# Mutating a nanobody against nitrate reductase

The target is nitrate reductase from Hyphomicrobiales, possibly a single domain of it.

Target sequence: MTKFDNPFAPKFSRLKVKSSEIKGWVRELLSLPDDTPITVAELACRDEGCPDIETVIGVLEPDKPIVKFRLHSTMTEVTKSAVAEATGTKV

Starting nanobody, numbered sequentially along the chain: QVQLVESGGALVQPGGSLRLSCAASGFTVSHSLMRWYRQAPGKEREWVAGIGAGRGSTKYEDSVKGRFTISRDDARNTVYLQMNSLKPEDTAVYYCAKRSNYIDDENGDYWGQGTQVTVSS

Predicted complex (target, then binder):
């Protein structure tokens, strides 16, 4: 029997795994070098009528404007296809 | 290109029900914040309901809570607004909107043409 995950385990560990997965998708989809900083965070959505949470992704390429885009869902609900569409890349 | 086509608007008596549809193309509805707005003659457009990406959390303007339900059919790439217990003050053109995924996009919504709902005795 594998060690059972505690359902009350800190949310940070699950978000860290998902955050890394999202960063990997962004790096692949945009053909970014391994050392390009990528940020992923959940923020309160300020759009009228929006759910309370959105996932915001930032890409910090050298000598380029910072690109920020969002998914109107929690981080755990983000899929690779949603990221591809949000960044303007076709799947 | 993003296109949104609303349908289902009609004349209905108070207390009646209607379902509006918003057929989407050029994007996947489950990847975006989708919203319904309405605009009555001589009034400003107002937000009615929203459905988020993914599992589709929903939010409603207070005057429609318990009467209206926003939903989504991912297989048909279509968003719905089920309107029950309709009142004359619900009379308006109803618009479907898609929110842009870019944070710095100041013109951040795509709009359909609207569909007229009239609630009259």
């Amino acid at each position: 029997m594998t060690k059972f995950d505690n359902p009350f385990a800190p949310k940070f560990s699950r978000l860290k795994v998902k955050s890394s997965e999202i960063k990997g998708w962004v790096r692949e989809l945009l053909s970014l070098p391994d050392d390009t900083p990528i940020t992923v965070a959940e923020l309160a959505c300020r759009d009228e009528g929006c759910p309370d949470i959105e996932t915001v992704i930032g890409v910090l390429e050298p000598d380029k404007p910072i690109v920020k885009f969002r998914l109107h869902s929690t981080m755990t609900e983000v899929t690779k296809s949603a990221v591809a569409e949000a960044t303007g890349t076709k799947v | 290109q993003v296109q949104l086509v609303e349908s289902g608007g009609a004349l209905v008596q108070p207390g009646g029900s209607l379902r509006l549809s918003c057929a989407a193309s050029g994007f996947t509805v489950s990847h975006s914040l989708m919203r319904w707005y309405r605009q009555a003659p001589g009034k400003e457009r107002e937000w009615v309901a929203g459905i988020g990406a993914g599992r589709g959390s929903t939010k409603y303007e207070d005057s429609v809570k318990g009467r209206f339900t926003i939903s989504r059919d991912d297989a048909r790439n279509t968003v719905y607004l089920q309107m029950n217990s309709l009142k004359p003050e619900d009379t308006a053109v109803y618009y479907c909107a898609k929110r842009s995924n870019y944070i710095d996009d100041e013109n951040g919504d795509y709009w359909g043409q609207g569909t007229q709902v009239t609630v009259s005795s």

All structures and outcomes described here are computed predictions that no measurement has verified.

1. Basically, His31Phe leaves predicted binding about where it was. In CDR1, histidine and phenylalanine both rest against the target's helical Ser81, Ala82 and Glu85, but phenylalanine cannot keep the hydrogen bond to Glu85. That bond appears dispensable, and the starting design remains the running best.

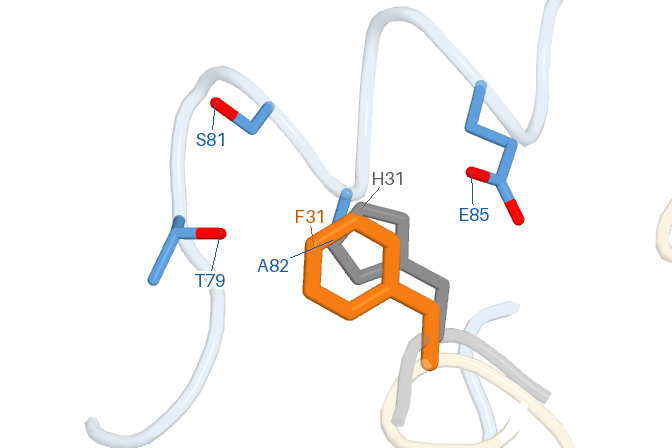
His31Phe, with the old side chain gray, the new one orange, and target Ser81, Ala82 and Glu85 blue. Each close-up shows one of several predicted models, with close polar atoms joined by dashes; some don't hold up in repeat predictions, and the text doesn't count them.

2. The Arg35Lys + Gly54Pro variant's predicted affinity is roughly maintained. Proline in CDR2 gains contact with target Ser73 and Glu77, but hydrogen bonds from binder positions 35 and 53 to the target backbone disappear. Gains and losses may cancel, and neither mutation is kept.

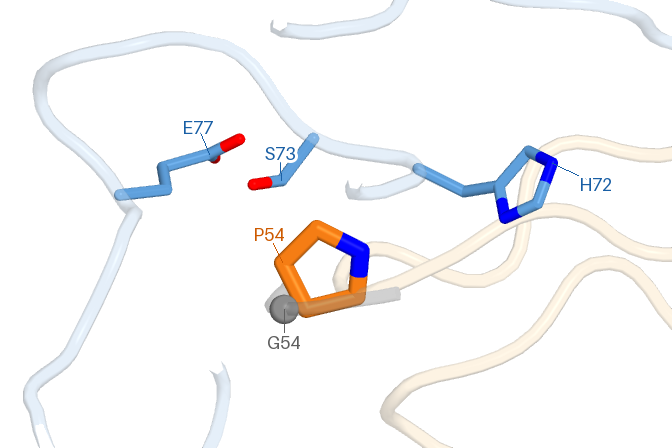
Gly54Pro beside target His72, Ser73 and Glu77.

3. In the model, Tyr102Phe renders the binder about as sticky as before. Without its hydroxyl, this CDR3 residue loses a hydrogen bond to the backbone of target Thr87, while its ring stays against target Phe69. The hydroxyl seems to add little, but tyrosine stays.

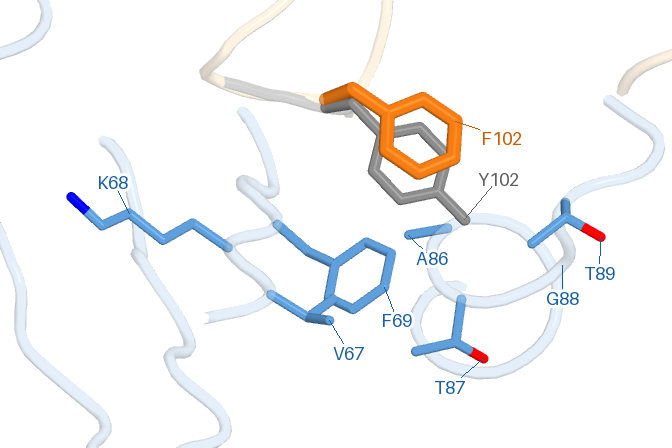
Tyr102Phe near target Phe69, Thr87 and Thr89.

4. Seemingly, the Ala53Gly variant's predicted affinity is higher than that of the running best. This CDR2 position stops packing against target His72 but keeps its backbone hydrogen bond there, and the backbone of binder Leu33 gains its own bond to His72. Removing the methyl group may let the chains fit more closely. Gly53 is carried forward.

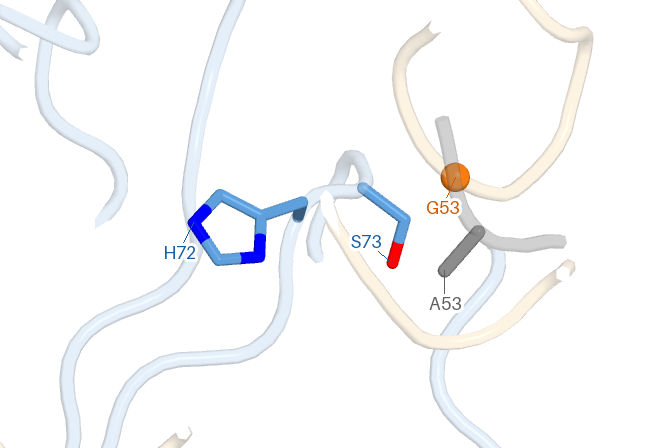
Ala53Gly beside target His72 and Ser73.

5. Leu33Met pushes predicted binding downward. Methionine preserves this CDR1 position's contacts with target Cys50 and His72 and adds Pro51, but the newly gained hydrogen bond to His72 is lost. Branched leucine may fit better than a longer, flexible chain, and it stays.

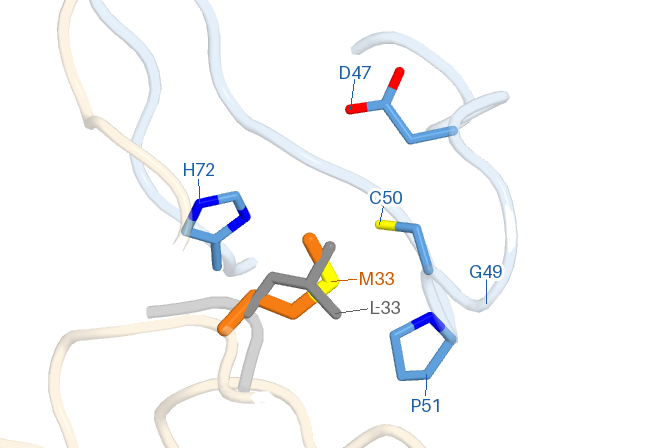
Leu33Met with target Cys50, Pro51 and His72.

6. The Arg99Ser variant's computed affinity decreases. Arginine in CDR3 forms a salt bridge with target Asp47 and lies against His72, whereas serine hardly reaches either. Those interactions apparently outweigh arginine's closeness to the target's positively charged Arg70, so binder Arg99 is retained.

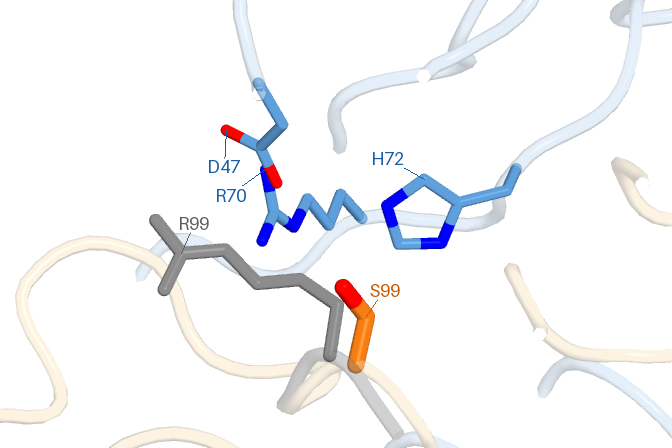
Arg99Ser with target Asp47, Arg70 and His72.

7. In the model, Leu33Asn makes the binder far less sticky. Asparagine hydrogen-bonds to the backbone of target Gly49, but gives up the contact with Cys50 and the backbone bond to His72. A new polar interaction seems a poor substitute for leucine's hydrophobic fit, and the mutation is dropped.

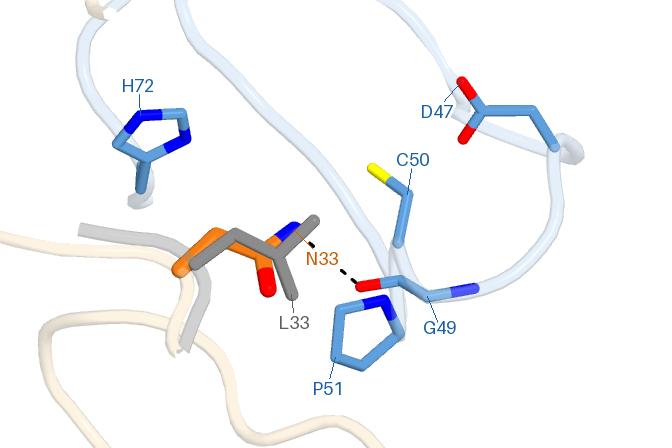
Leu33Asn with target Gly49, Cys50 and His72.

8. The Tyr102Val variant's predicted affinity seems level with that of the running best. Valine still touches target Phe69, although the contact with Val67 and the hydrogen bond to Thr87 go. Tyrosine stays, but a modest nonpolar contact with target Phe69 may be all this position needs.

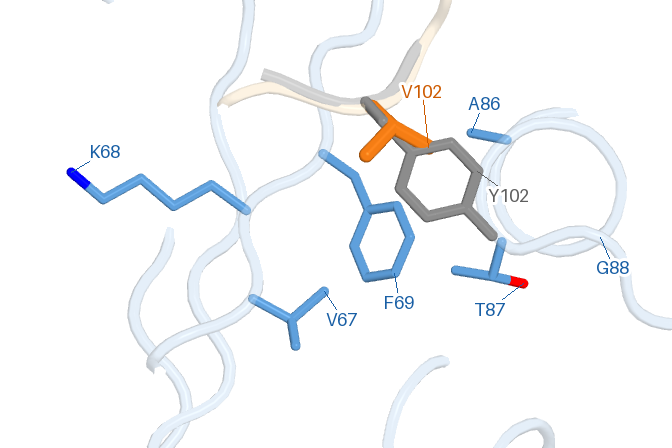
Tyr102Val near target Val67, Phe69 and Thr87.

9. Basically, Ile103Tyr moves predicted binding very little. This CDR3 position keeps its backbone hydrogen bond with target Lys68 and its packing against Val56, Lys68 and Arg70. It loses target Phe69, perhaps offset by a new salt bridge between binder Asp104 and target Lys68. Isoleucine remains.

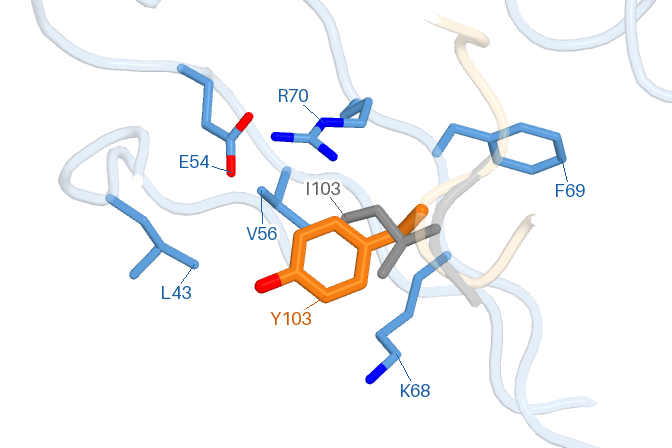
Ile103Tyr with target Val56, Lys68, Phe69 and Arg70.

10. The Thr58Phe + Lys59Leu variant's modelled affinity falls. In CDR2, position 58 still only grazes target Pro51, and leucine meets target Gly49 and Pro51 as lysine did. Binder Ser57 loses contact with target Asp52, but the contacts do not reveal which mutation is responsible. Both are discarded.

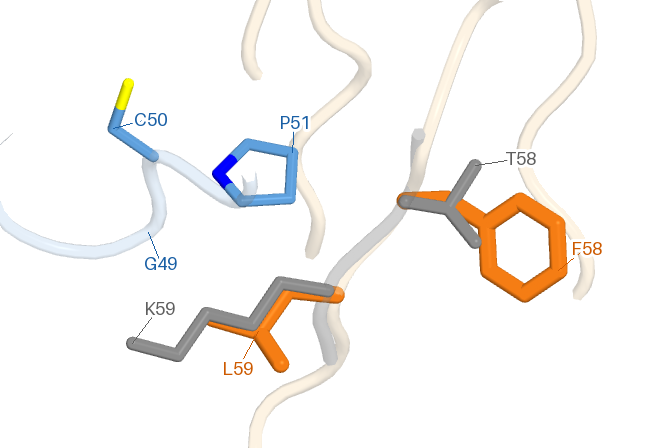
Thr58Phe + Lys59Leu near target Gly49, Cys50 and Pro51.

11. Leu33Ser is predicted to render the binder much less sticky. Serine still touches target His72, but loses the backbone hydrogen bond to it and the packing against Cys50. Both polar replacements fare worse than methionine, suggesting that nonpolar bulk against target Cys50 matters. Leucine is kept.

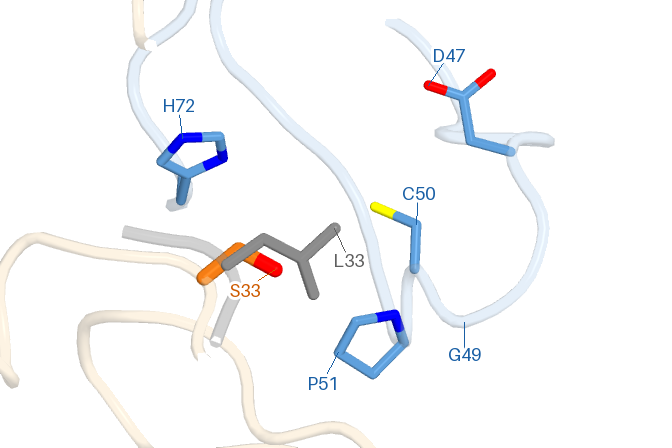
Leu33Ser with target Cys50 and His72.

12. Seemingly, the Ile51Tyr variant's computed affinity is about that of the running best. Isoleucine in CDR2 only brushes target Pro51, and tyrosine makes no lasting contact. The side chain probably contributes little to the interface, and the mutation is not adopted.

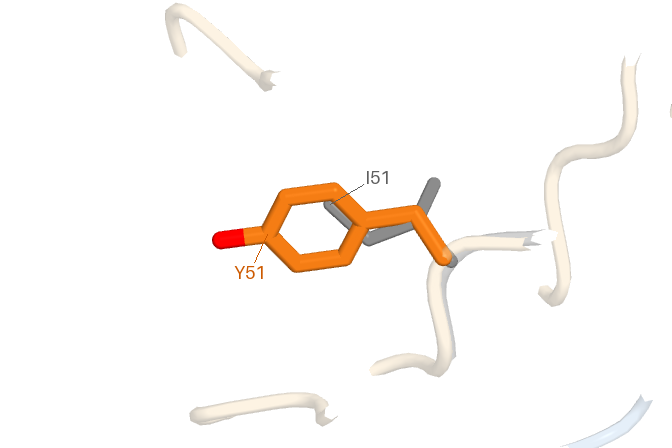
Ile51Tyr, with no target residue close enough to be drawn.

13. Gly50Ala pushes predicted binding neither clearly up nor down. Either residue at this CDR2 position sits just at the edge of target Gly49 and Pro51. The binder's framework Tyr37 gains a hydrogen bond to target Glu48 without evident benefit, so glycine stays.

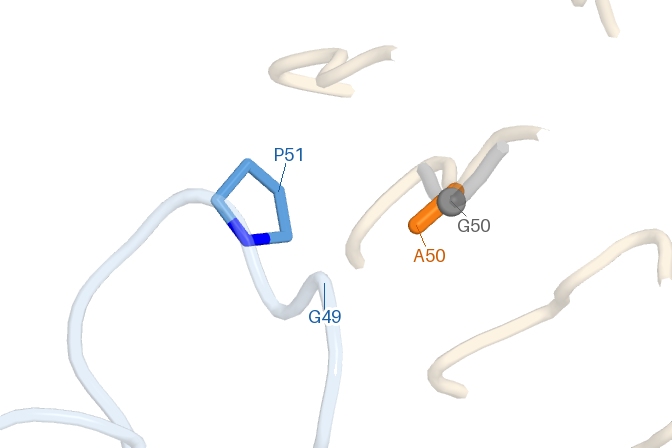
Gly50Ala near target Gly49 and Pro51.

14. The Asn101Tyr variant's predicted affinity increases. This CDR3 position keeps its backbone pairing with target Arg70 and its contact with Ala86, while giving up a side-chain hydrogen bond to the Arg70 backbone. Tyrosine now lies against target Leu71 and Glu85 and hydrogen-bonds to the latter. Its ring and hydroxyl plausibly help by bridging the target's strand and helix. Tyr101 joins Gly53 in the running best.

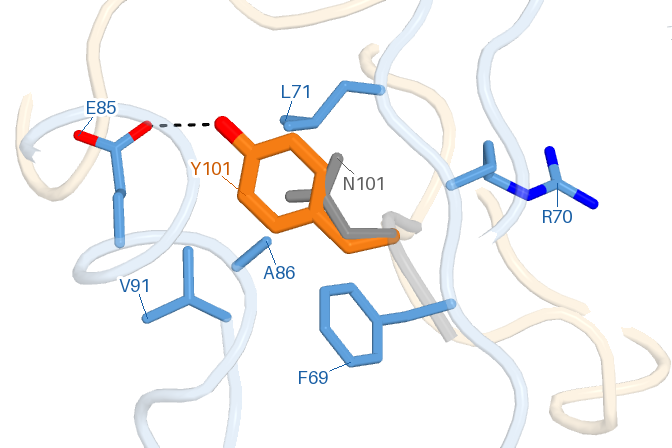
Asn101Tyr with target Arg70, Leu71, Glu85 and Ala86.

15. In the model, Gly53Thr leaves the binder far less sticky. Threonine touches and hydrogen-bonds to target His72, but the backbone-to-backbone pairing is lost, as are hydrogen bonds from binder Leu33, Arg55 and Ser57. Since glycine also outperforms alanine, a side chain here probably crowds the loop out of position. Glycine is retained.

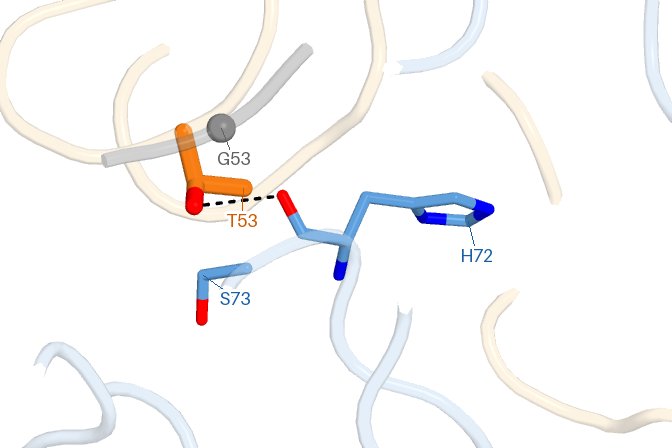
Gly53Thr beside target His72 and Ser73.

16. The Thr58Val variant's expected affinity appears much the same as that of the running best. Swapping a hydroxyl for a methyl group preserves the shape of a residue that scarcely meets target Pro51. The contacts are unchanged, and threonine stays.

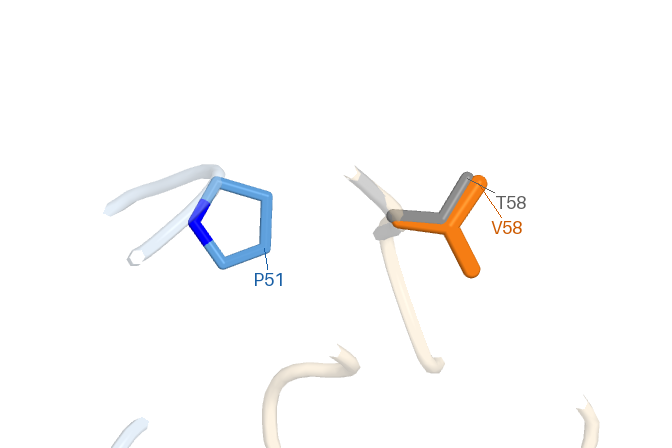
Thr58Val near target Pro51.

17. Basically, Tyr101Ser pushes modelled binding downward. Serine keeps the backbone pairing with target Arg70 and hydrogen-bonds to the Ala86 backbone, but no longer reaches Leu71 or Glu85. This supports the idea that tyrosine's reach is what helps, and tyrosine remains.

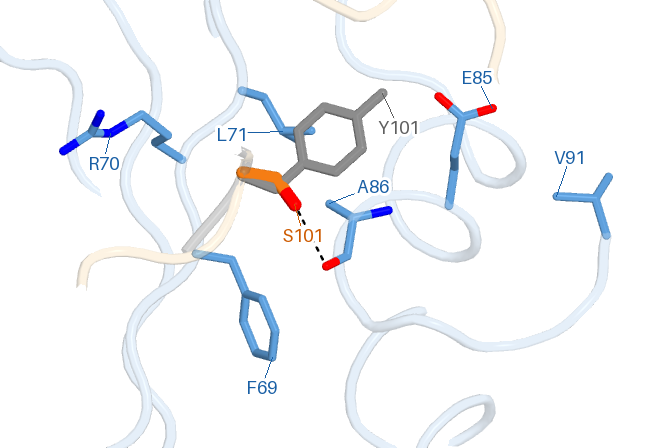
Tyr101Ser with target Arg70, Leu71, Glu85 and Ala86.

18. The His31Ser + Arg99His variant's predicted affinity drops sharply. Serine loses the contact with target Ala82 and the hydrogen bond to Glu85. Histidine at binder position 99 hydrogen-bonds to target Asp47 and Arg70, but this mostly neutral side chain does not replace the salt bridge. Either mutation could contribute, and neither is kept.

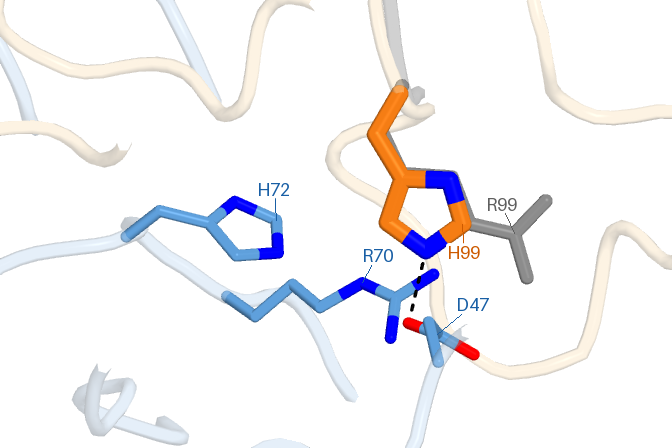
Arg99His with target Asp47, Arg70 and His72.

19. In the model, His31Phe + Gly52Asn renders the binder stickier. Phenylalanine trades the hydrogen bond to target Glu85 for broader packing across Ser81, Ala82 and Glu85, and its backbone pairs with His72. Where glycine made little contact, asparagine in CDR2 settles against target Pro51 and His72 and hydrogen-bonds to target Asp52 and the backbone of target Ile53. His31Phe alone changed little in the starting design, which hints at a role for asparagine, but neither mutation is isolated in this background. Both are carried forward.

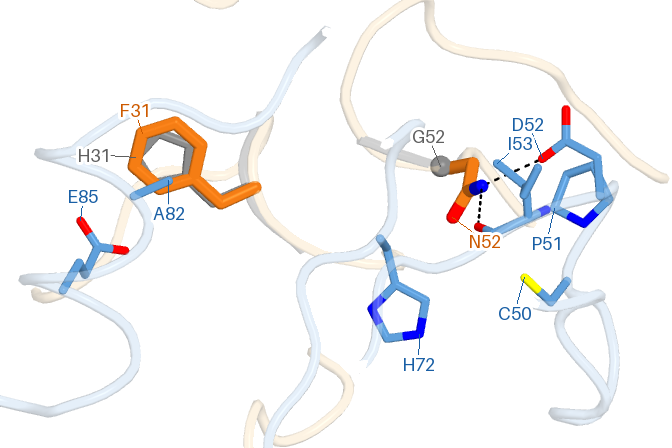
His31Phe + Gly52Asn with target Pro51, Asp52, Ile53, His72, Ala82 and Glu85.

The overall best design carries His31Phe + Gly52Asn + Ala53Gly + Asn101Tyr. It is predicted to bind far better than the starting nanobody, and its interface is modelled with confidence.

Final sequence: QVQLVESGGALVQPGGSLRLSCAASGFTVSFSLMRWYRQAPGKEREWVAGINGGRGSTKYEDSVKGRFTISRDDARNTVYLQMNSLKPEDTAVYYCAKRSYYIDDENGDYWGQGTQVTVSS

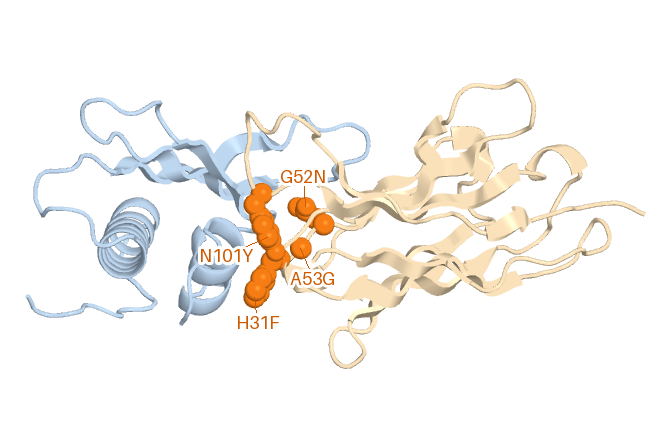
The whole final complex, with the target pale blue, the binder pale orange, and side chains that differ from the start as orange spheres.

For this target, the predictions favor a binder that offers backbone hydrogen bonds: from positions 31, 33 and 53 to target His72, and from positions 101 and 103 to target Arg70 and Lys68. Around these bonds, they favor leucine at 33 against target Cys50, glycine at 53 for a close approach, arginine at 99 opposite target Asp47, and tyrosine at 101 reaching target Leu71 and Glu85. Phenylalanine at 31 on the target's helix and asparagine at 52 beside its Pro51 loop are favored as a pair.

Binder positions 50, 51, 58, 102 and 103 tolerate the single mutations tried, with no clear predicted gain. The predictions disfavor polar residues at 33 and threonine at 53 most strongly, along with His31Ser + Arg99His. They also argue against methionine at 33, serine at 99 or 101, and Thr58Phe + Lys59Leu.